Designing a minibinder for an archaeal ribose-phosphate pyrophosphokinase

The target is ribose-phosphate pyrophosphokinase 1 (prs1) from Archaeoglobus fulgidus. Its sequence is: MVILVGGTNGLMALKVAKISGLPLCYSHVDRYPDGEKYFRFASNIDGEDVVIFNSMHPNPDEIIFETLLIAETAYSNGARSVTCVFPYFAYARSLDTVKGEALPIKTVVKVLKAAGVKKIITVDFHLQENVFGVEHVDLTGMEKLAEYCLEEFSDSFTVLAPDEKAAFWAEKFAAKANCDVVALRKIRIDAENVIIDDLRTGVEGDVVIVDDIVSTGGTVCQAARIAKRAGARRVFVACTHAILARDAMMRILESGIEDIVSTDTILSPVSHVSVADVIASALS

The site joins two parts of the target chain. The N-terminal part offers the Gly6 to Asn9 loop, hydrophobic Leu11 and Leu14, and a strand from Tyr26 to Asp30. The C-terminal part offers nonpolar Met249, Met250 and Leu253, acidic Asp259, and the Leu267 to His272 loop.

The starting binder is a helical protein of 112 residues: SPEDKIEELLQLIEKLIDRIEKLAEKIKGDPRELLKEIYELAEAIWRLFDELLKLGNPDIAEEVLQLAEAIMDLMEEIYRLLRQGSPEKLRDKIKRLAELIQTLADKLEQLS

Structure prediction before any mutation:
Amino acid sequence: MVILVGGTNGLMALKVAKISGLPLCYSHVDRYPDGEKYFRFASNIDGEDVVIFNSMHPNPDEIIFETLLIAETAYSNGARSVTCVFPYFAYARSLDTVKGEALPIKTVVKVLKAAGVKKIITVDFHLQENVFGVEHVDLTGMEKLAEYCLEEFSDSFTVLAPDEKAAFWAEKFAAKANCDVVALRKIRIDAENVIIDDLRTGVEGDVVIVDDIVSTGGTVCQAARIAKRAGARRVFVACTHAILARDAMMRILESGIEDIVSTDTILSPVSHVSVADVIASALS
Amino acid sequence: SPEDKIEELLQLIEKLIDRIEKLAEKIKGDPRELLKEIYELAEAIWRLFDELLKLGNPDIAEEVLQLAEAIMDLMEEIYRLLRQGSPEKLRDKIKRLAELIQTLADKLEQLS
């Protein structure tokens, strides 16, 4: 088993190789003058089980195509198998569509299978089910995030899930932190709009809002306002995947959120919690 | 070409460091503007790591691994100091970051 370092979030591949003791293989990735992607293995991978790291952010379409190109090239050069680690897996927003709407996760899964990907490893996959039709291992960063929050944010807090779906991750976090969980309920206004219902009980002391993904920050800012109205002293955010549009950090800070932390599935100024050890353990 | 993108990223990082140093010289600099510039700097550095690793050079990959922990730890310290409202204390950390990036740039020339 060899770890390819030439994908996106190659720092994660390096960290995982160092922790696991697995050998590295190298590649050259470039573009032709017309913009077509170029790929070549720079290491001999004949007879090897190749592990590809490709976090699907910020350019998910390019990264998906790159993954397909690498997987096919690995098999053409004698690879025995291809495993893909997607620390962040894009296009996992929903399985529900309206008439005429694309379901991109179905397309992505189909092409990954066609490229011969045998196993997929993710961290806190948003859909919480196996949609891949191949072996899928979903890991969690929630225990590592909980440890960080206890050490760096507060030694005592309540966990707040911004909706019932987020409760899945919030419960994992809270089990490690040995604390209570409160879940907010979203009220659907129409097909495209939801709001978060007020808390039915008070909250005292510090609160950590927990979710898998923070993108624009709107949901966590709304949850923070609700927690403050319910009596919270300080409000923090912990998430696995901090997508954070440029203005999301400003919005979060202006909302009165004390601090935010994420894992390194997406690198950012707040990606202080590494999941490299969790991923390394899954490859052993 | 990856070499052209790497040069662009190094130039961008140098400009971001200079802007951040100037903002941090103010006694009461605007922490929101500093936060925005720190976010952009971090993105540029991590993009630089990815482009370097795409070159397929084991010696470059070793340099990235050796410096990445120090650079990441330093970015965390810078973020925390900014959150504490201590932009004056940022100056030494930003200077150290500039030195680490320059060390990486110098080693890249030696390996090319």

All structures and binding effects here are predictions, and none has been measured. Each trial mutates the template, meaning the best design so far. Residues belong to the binder unless identified as the target's.

Trial 1 makes M72L/Y79F in helix 3, and predicted affinity is about unchanged. Leu72 rests against target Pro269, Ser271 and His272, where methionine only grazed the surface. Phe79 meets target Pro269 but, lacking a hydroxyl, gives up tyrosine's hydrogen bond to target Asp259. Gains and losses may cancel, and the starting design remains the template.

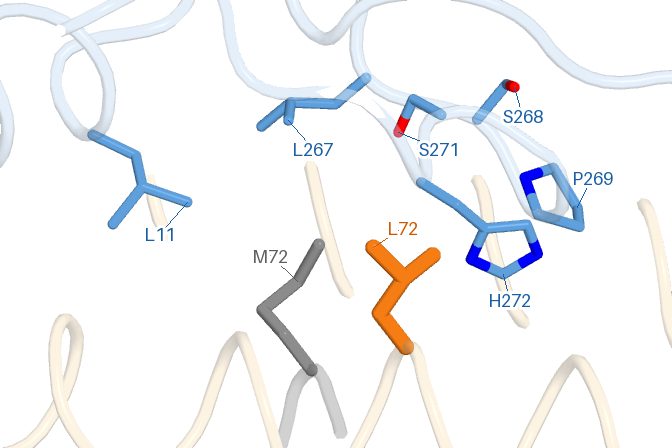
M72L is shown near target Pro269, Ser271 and His272, with the old side chain gray, the new one orange and target residues blue. In every panel, a dashed line is a polar contact in that particular model; only those that persist from model to model count as bonds in the text.

Trial 2, R32H/P58I/Y79E, scores level with the template and is set aside. His32 in helix 2 adds a hydrogen bond to target Glu254, while Ile58 in helix 3 touches target Tyr26 as proline did. Glu79 loses tyrosine's close contact with target Met249 and Val270 and its bond to target Asp259, perhaps offsetting any gain.

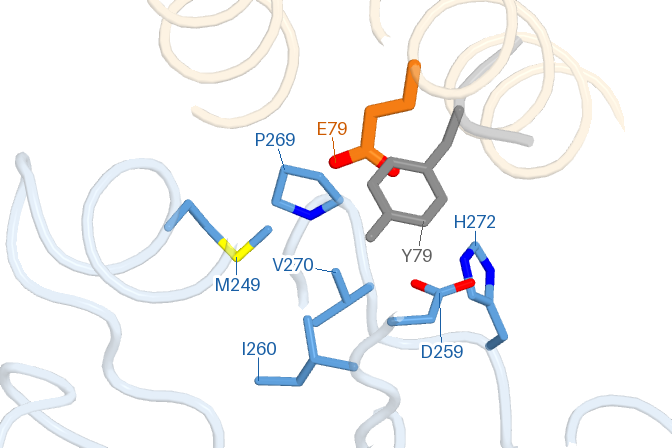
Y79E is shown with target Met249, Asp259, Pro269 and Val270.

Trial 3 introduces E43M in helix 2, and predicted affinity rises. Glutamate had no lasting target contact, whereas methionine lies against target Ser268. A flexible, uncharged side chain probably suits this spot, flanked by target Leu267 and Pro269, better than a carboxylate that prefers water. Farther away, Lys5 gains a salt bridge to target Asp30. This design becomes the template.

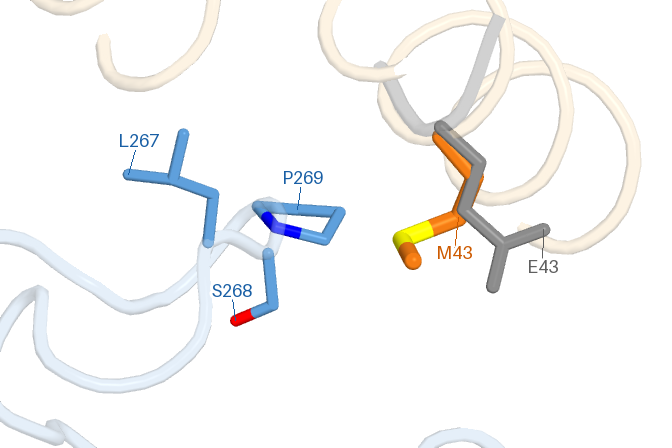
E43M is shown beside target Leu267, Ser268 and Pro269.

Trial 4 combines L35F/M75L/L82A, with no clear change in predicted binding. The larger Phe35 in helix 2 keeps leucine's contact with target Met250 and reaches target Leu253, but Met43 loses its hold on target Ser268. Positions 75 and 82 in helix 3 do not engage the target before or after. The template stays.

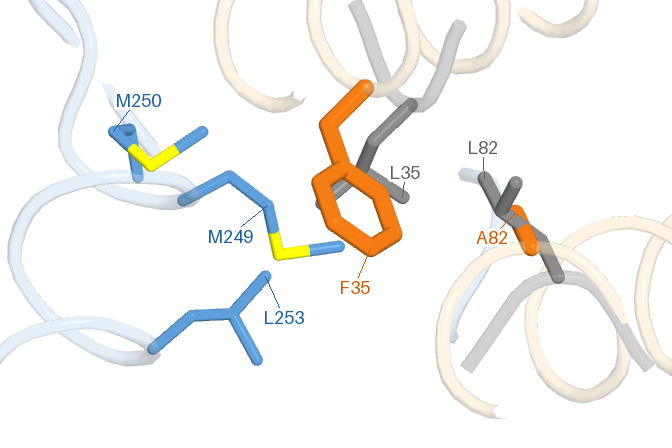
L35F/L82A is shown with target Met249, Met250 and Leu253.

In trial 5, M43E/M75F/L82A scores about even with the template and is not kept. Restoring glutamate removes the contact with target Ser268, and neither Phe75 nor Ala82 supplies another. The contacts do not explain why losing Met43 costs so little here.

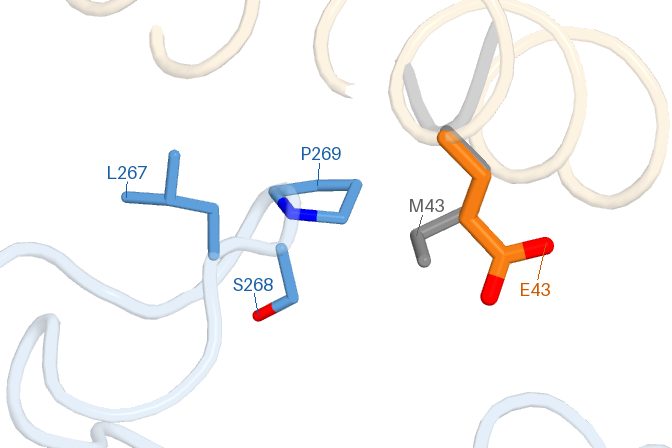
M43E is shown beside target Leu267, Ser268 and Pro269.

Trial 6 makes L35F/M43E/L82A, and predicted binding is slightly weaker. Phe35 again reaches target Leu253, Glu43 lets go of target Ser268, and Ala82 stays out of contact. Losing methionine is a plausible cause, though trial 5 shows that its effect depends on the accompanying mutations. The template is unchanged.

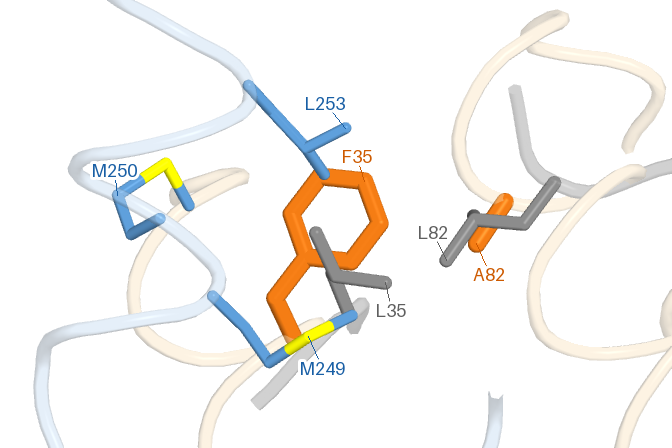
L35F/L82A is drawn alongside target Met249, Met250 and Leu253.

With W46Y/M72L/M75L/L82A, trial 7 scores slightly above the template. In helix 2, Tyr46 keeps tryptophan's contact with target Leu267, and also touches target Ser268 and hydrogen-bonds to its backbone. Leu72, like methionine, only brushes the target, and Leu75 and Ala82 make no stable contact. Tyrosine offers the most visible explanation, but its effect is not isolated. All four mutations carry forward.

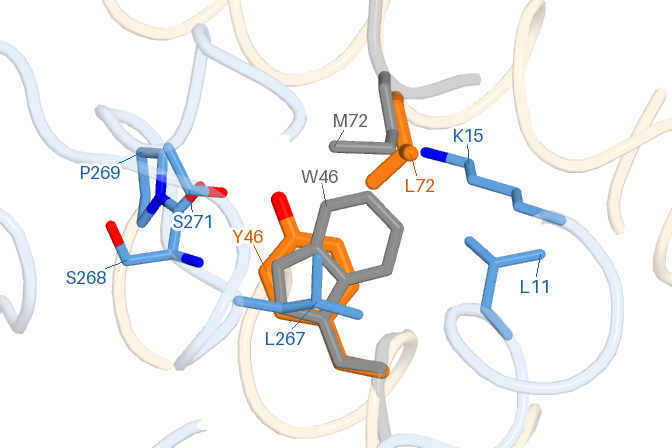
W46Y/M72L is shown with target Leu11, Lys15, Leu267 and Ser268.

Trial 8 tests M43E/V64I, and predicted affinity falls slightly. The extra carbon of Ile64 in helix 3 firms up a marginal contact with target Leu14, while Glu43 loses target Ser268. The gain seems too small to cover the loss, and both mutations are dropped.

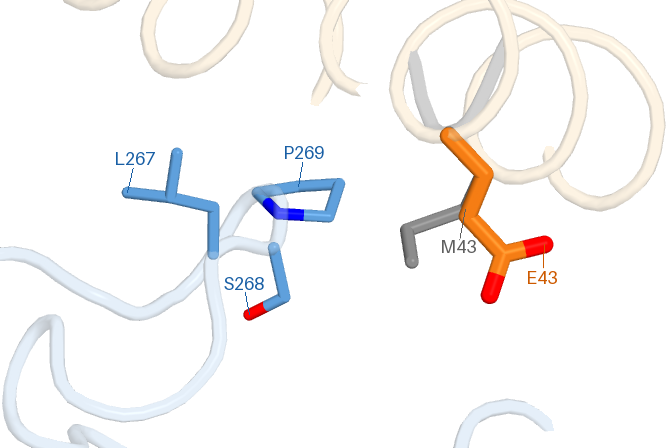
M43E is drawn next to target Leu267, Ser268 and Pro269.

Trial 9, G56S/E76V, gives weaker predicted binding and is discarded. Gly56, in the loop between helices 2 and 3, made a hydrogen bond between its backbone and that of target Ser27. Serine still bonds to that residue, but the backbone pairing goes, as does the bond from nearby Lys54 to target His28. Glycine may permit a turn that serine strains. In helix 3, Val76 touches target His272 but cannot keep glutamate's hydrogen bond to it. Either mutation could be responsible.

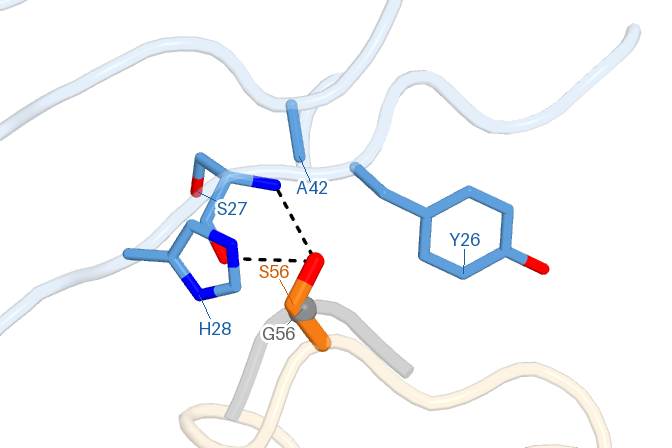
G56S is shown with target Tyr26, Ser27 and His28.

Trial 10 brings in L35F/K36M/M43E, all in helix 2, and predicted affinity holds steady. Phe35 spreads from target Met250 onto target Met249 and Leu253. Met36 settles against target Arg246 and Met250, where lysine made only glancing contacts, and Glu40 gains a salt bridge to that arginine. These additions may compensate for losing the Met43 contact. The template stands.

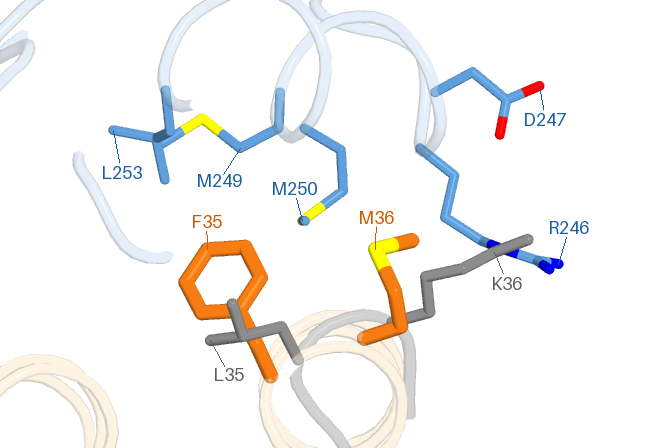
L35F/K36M is shown with target Arg246, Met249, Met250 and Leu253.

In trial 11, M43E/L53M scores below the template and is not kept. Leu53, late in helix 2, nestled among target Val5, Gly10 and Leu14. Methionine loses the glycine contact, and Glu43 again loses target Ser268. The drop is clearer than in the earlier M43E combinations, suggesting that branched leucine fits this hollow better than linear methionine.

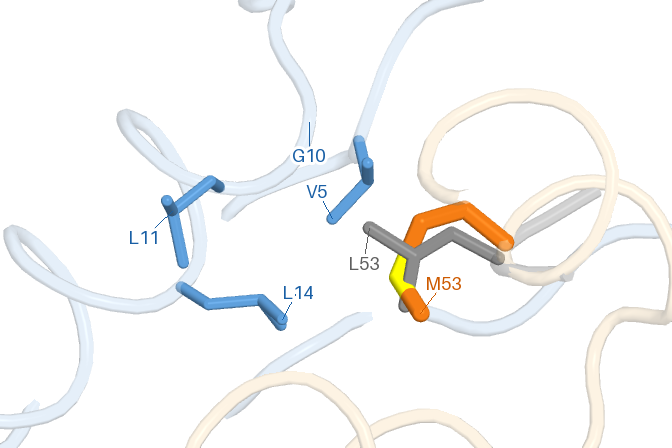
L53M is shown among target Val5, Gly10, Leu11 and Leu14.

Trial 12 makes L72M/Y79F/R80Q in helix 3, and predicted binding is slightly stronger. Phe79 keeps tyrosine's contacts with target Met249 and Pro269 and adds target Leu253. Unlike in trial 1, Tyr79 in this template already lacked its bond to target Asp259, so the hydroxyl may have been dispensable. Met72 remains peripheral, and Gln80 skims target Asp259 where arginine had no regular partner. Tyr46 loses its hydrogen bond. Credit cannot be assigned to one mutation, and all three enter the template.

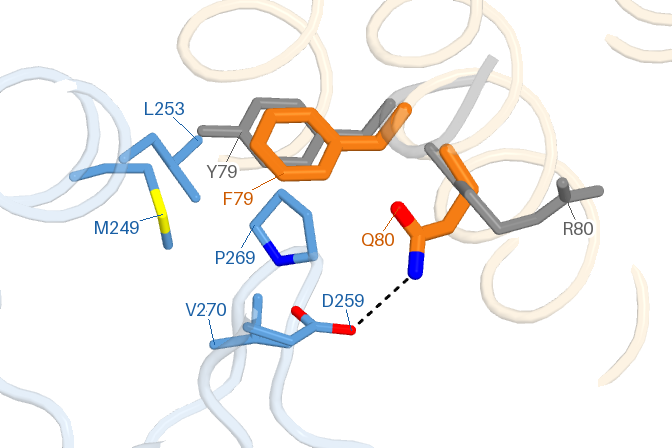
Y79F/R80Q is shown with target Met249, Leu253, Asp259 and Pro269.

Trial 13 tests M72L alone, and it scores on a par with the template. Both side chains only graze the surface around target Leu11. Tyr46 regains its bond to the backbone of target Ser268, while Met43 loses target Leu267. The position appears to accept either residue, and Met72 stays.

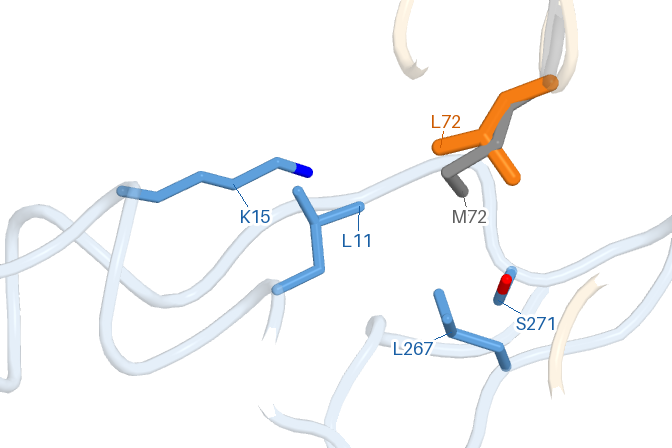
M72L is shown near target Leu11, Lys15, Leu267 and Ser271.

Trial 14, Q80N, leaves predicted affinity much the same. The shorter amide loses glutamine's faint contact with target Asp259, which probably contributed little. Gln80 is retained.

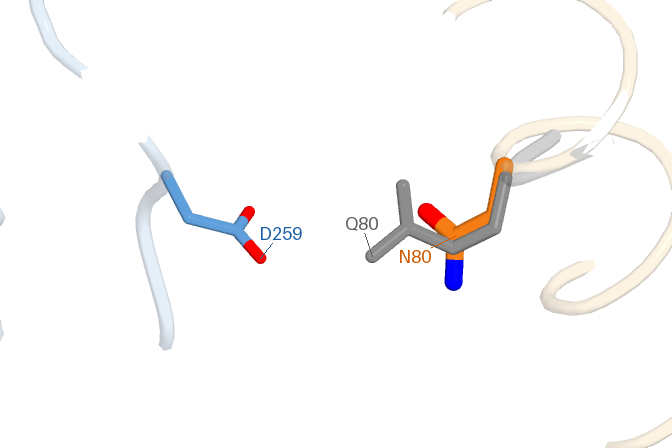
Q80N is shown with target Asp259.

The best design overall comes from trial 12 and carries E43M/W46Y/M75L/Y79F/R80Q/L82A. Its predicted binding is far stronger than that of the starting design, and its interface is modelled with confidence. Its sequence is: SPEDKIEELLQLIEKLIDRIEKLAEKIKGDPRELLKEIYELAMAIYRLFDELLKLGNPDIAEEVLQLAEAIMDLLEEIFQLARQGSPEKLRDKIKRLAELIQTLADKLEQLS

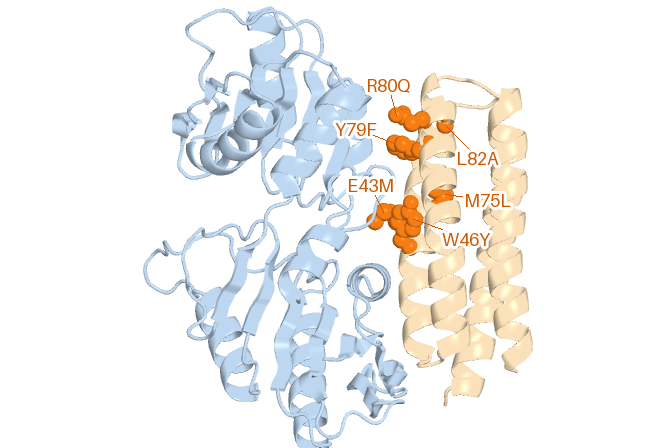
The whole final complex is shown with the target pale blue, the binder pale orange and side chains that differ from the start as orange spheres.

For this target, the predictions favor nonpolar and aromatic side chains around its Leu267 to Pro269 segment. Methionine at binder position 43 has the most direct support, although some combinations tolerate glutamate. Tyr46 and Phe79 are favored as members of groups of mutations, and the unmutated Tyr39 and Ala42 complete this patch. Polar contacts surround it in the model: Arg32 with target Asp247 and Glu254, Glu76 with target His272, and Arg83 with target Asp259.

On the target's N-terminal side, the predictions favor keeping leucine at binder position 53 and the hydrogen bonds that Asp50, Lys54 and Gly56 make to the target backbone. They argue against pairing Glu43 with Met53, or replacing Gly56 and Glu76 with serine and valine. Position 72 accepts methionine or leucine, and position 80 either amide. Extra bulk at position 35 adds contact without raising predicted affinity in the combinations tried, so a new contact is best weighed against whatever the rest of the interface gives up.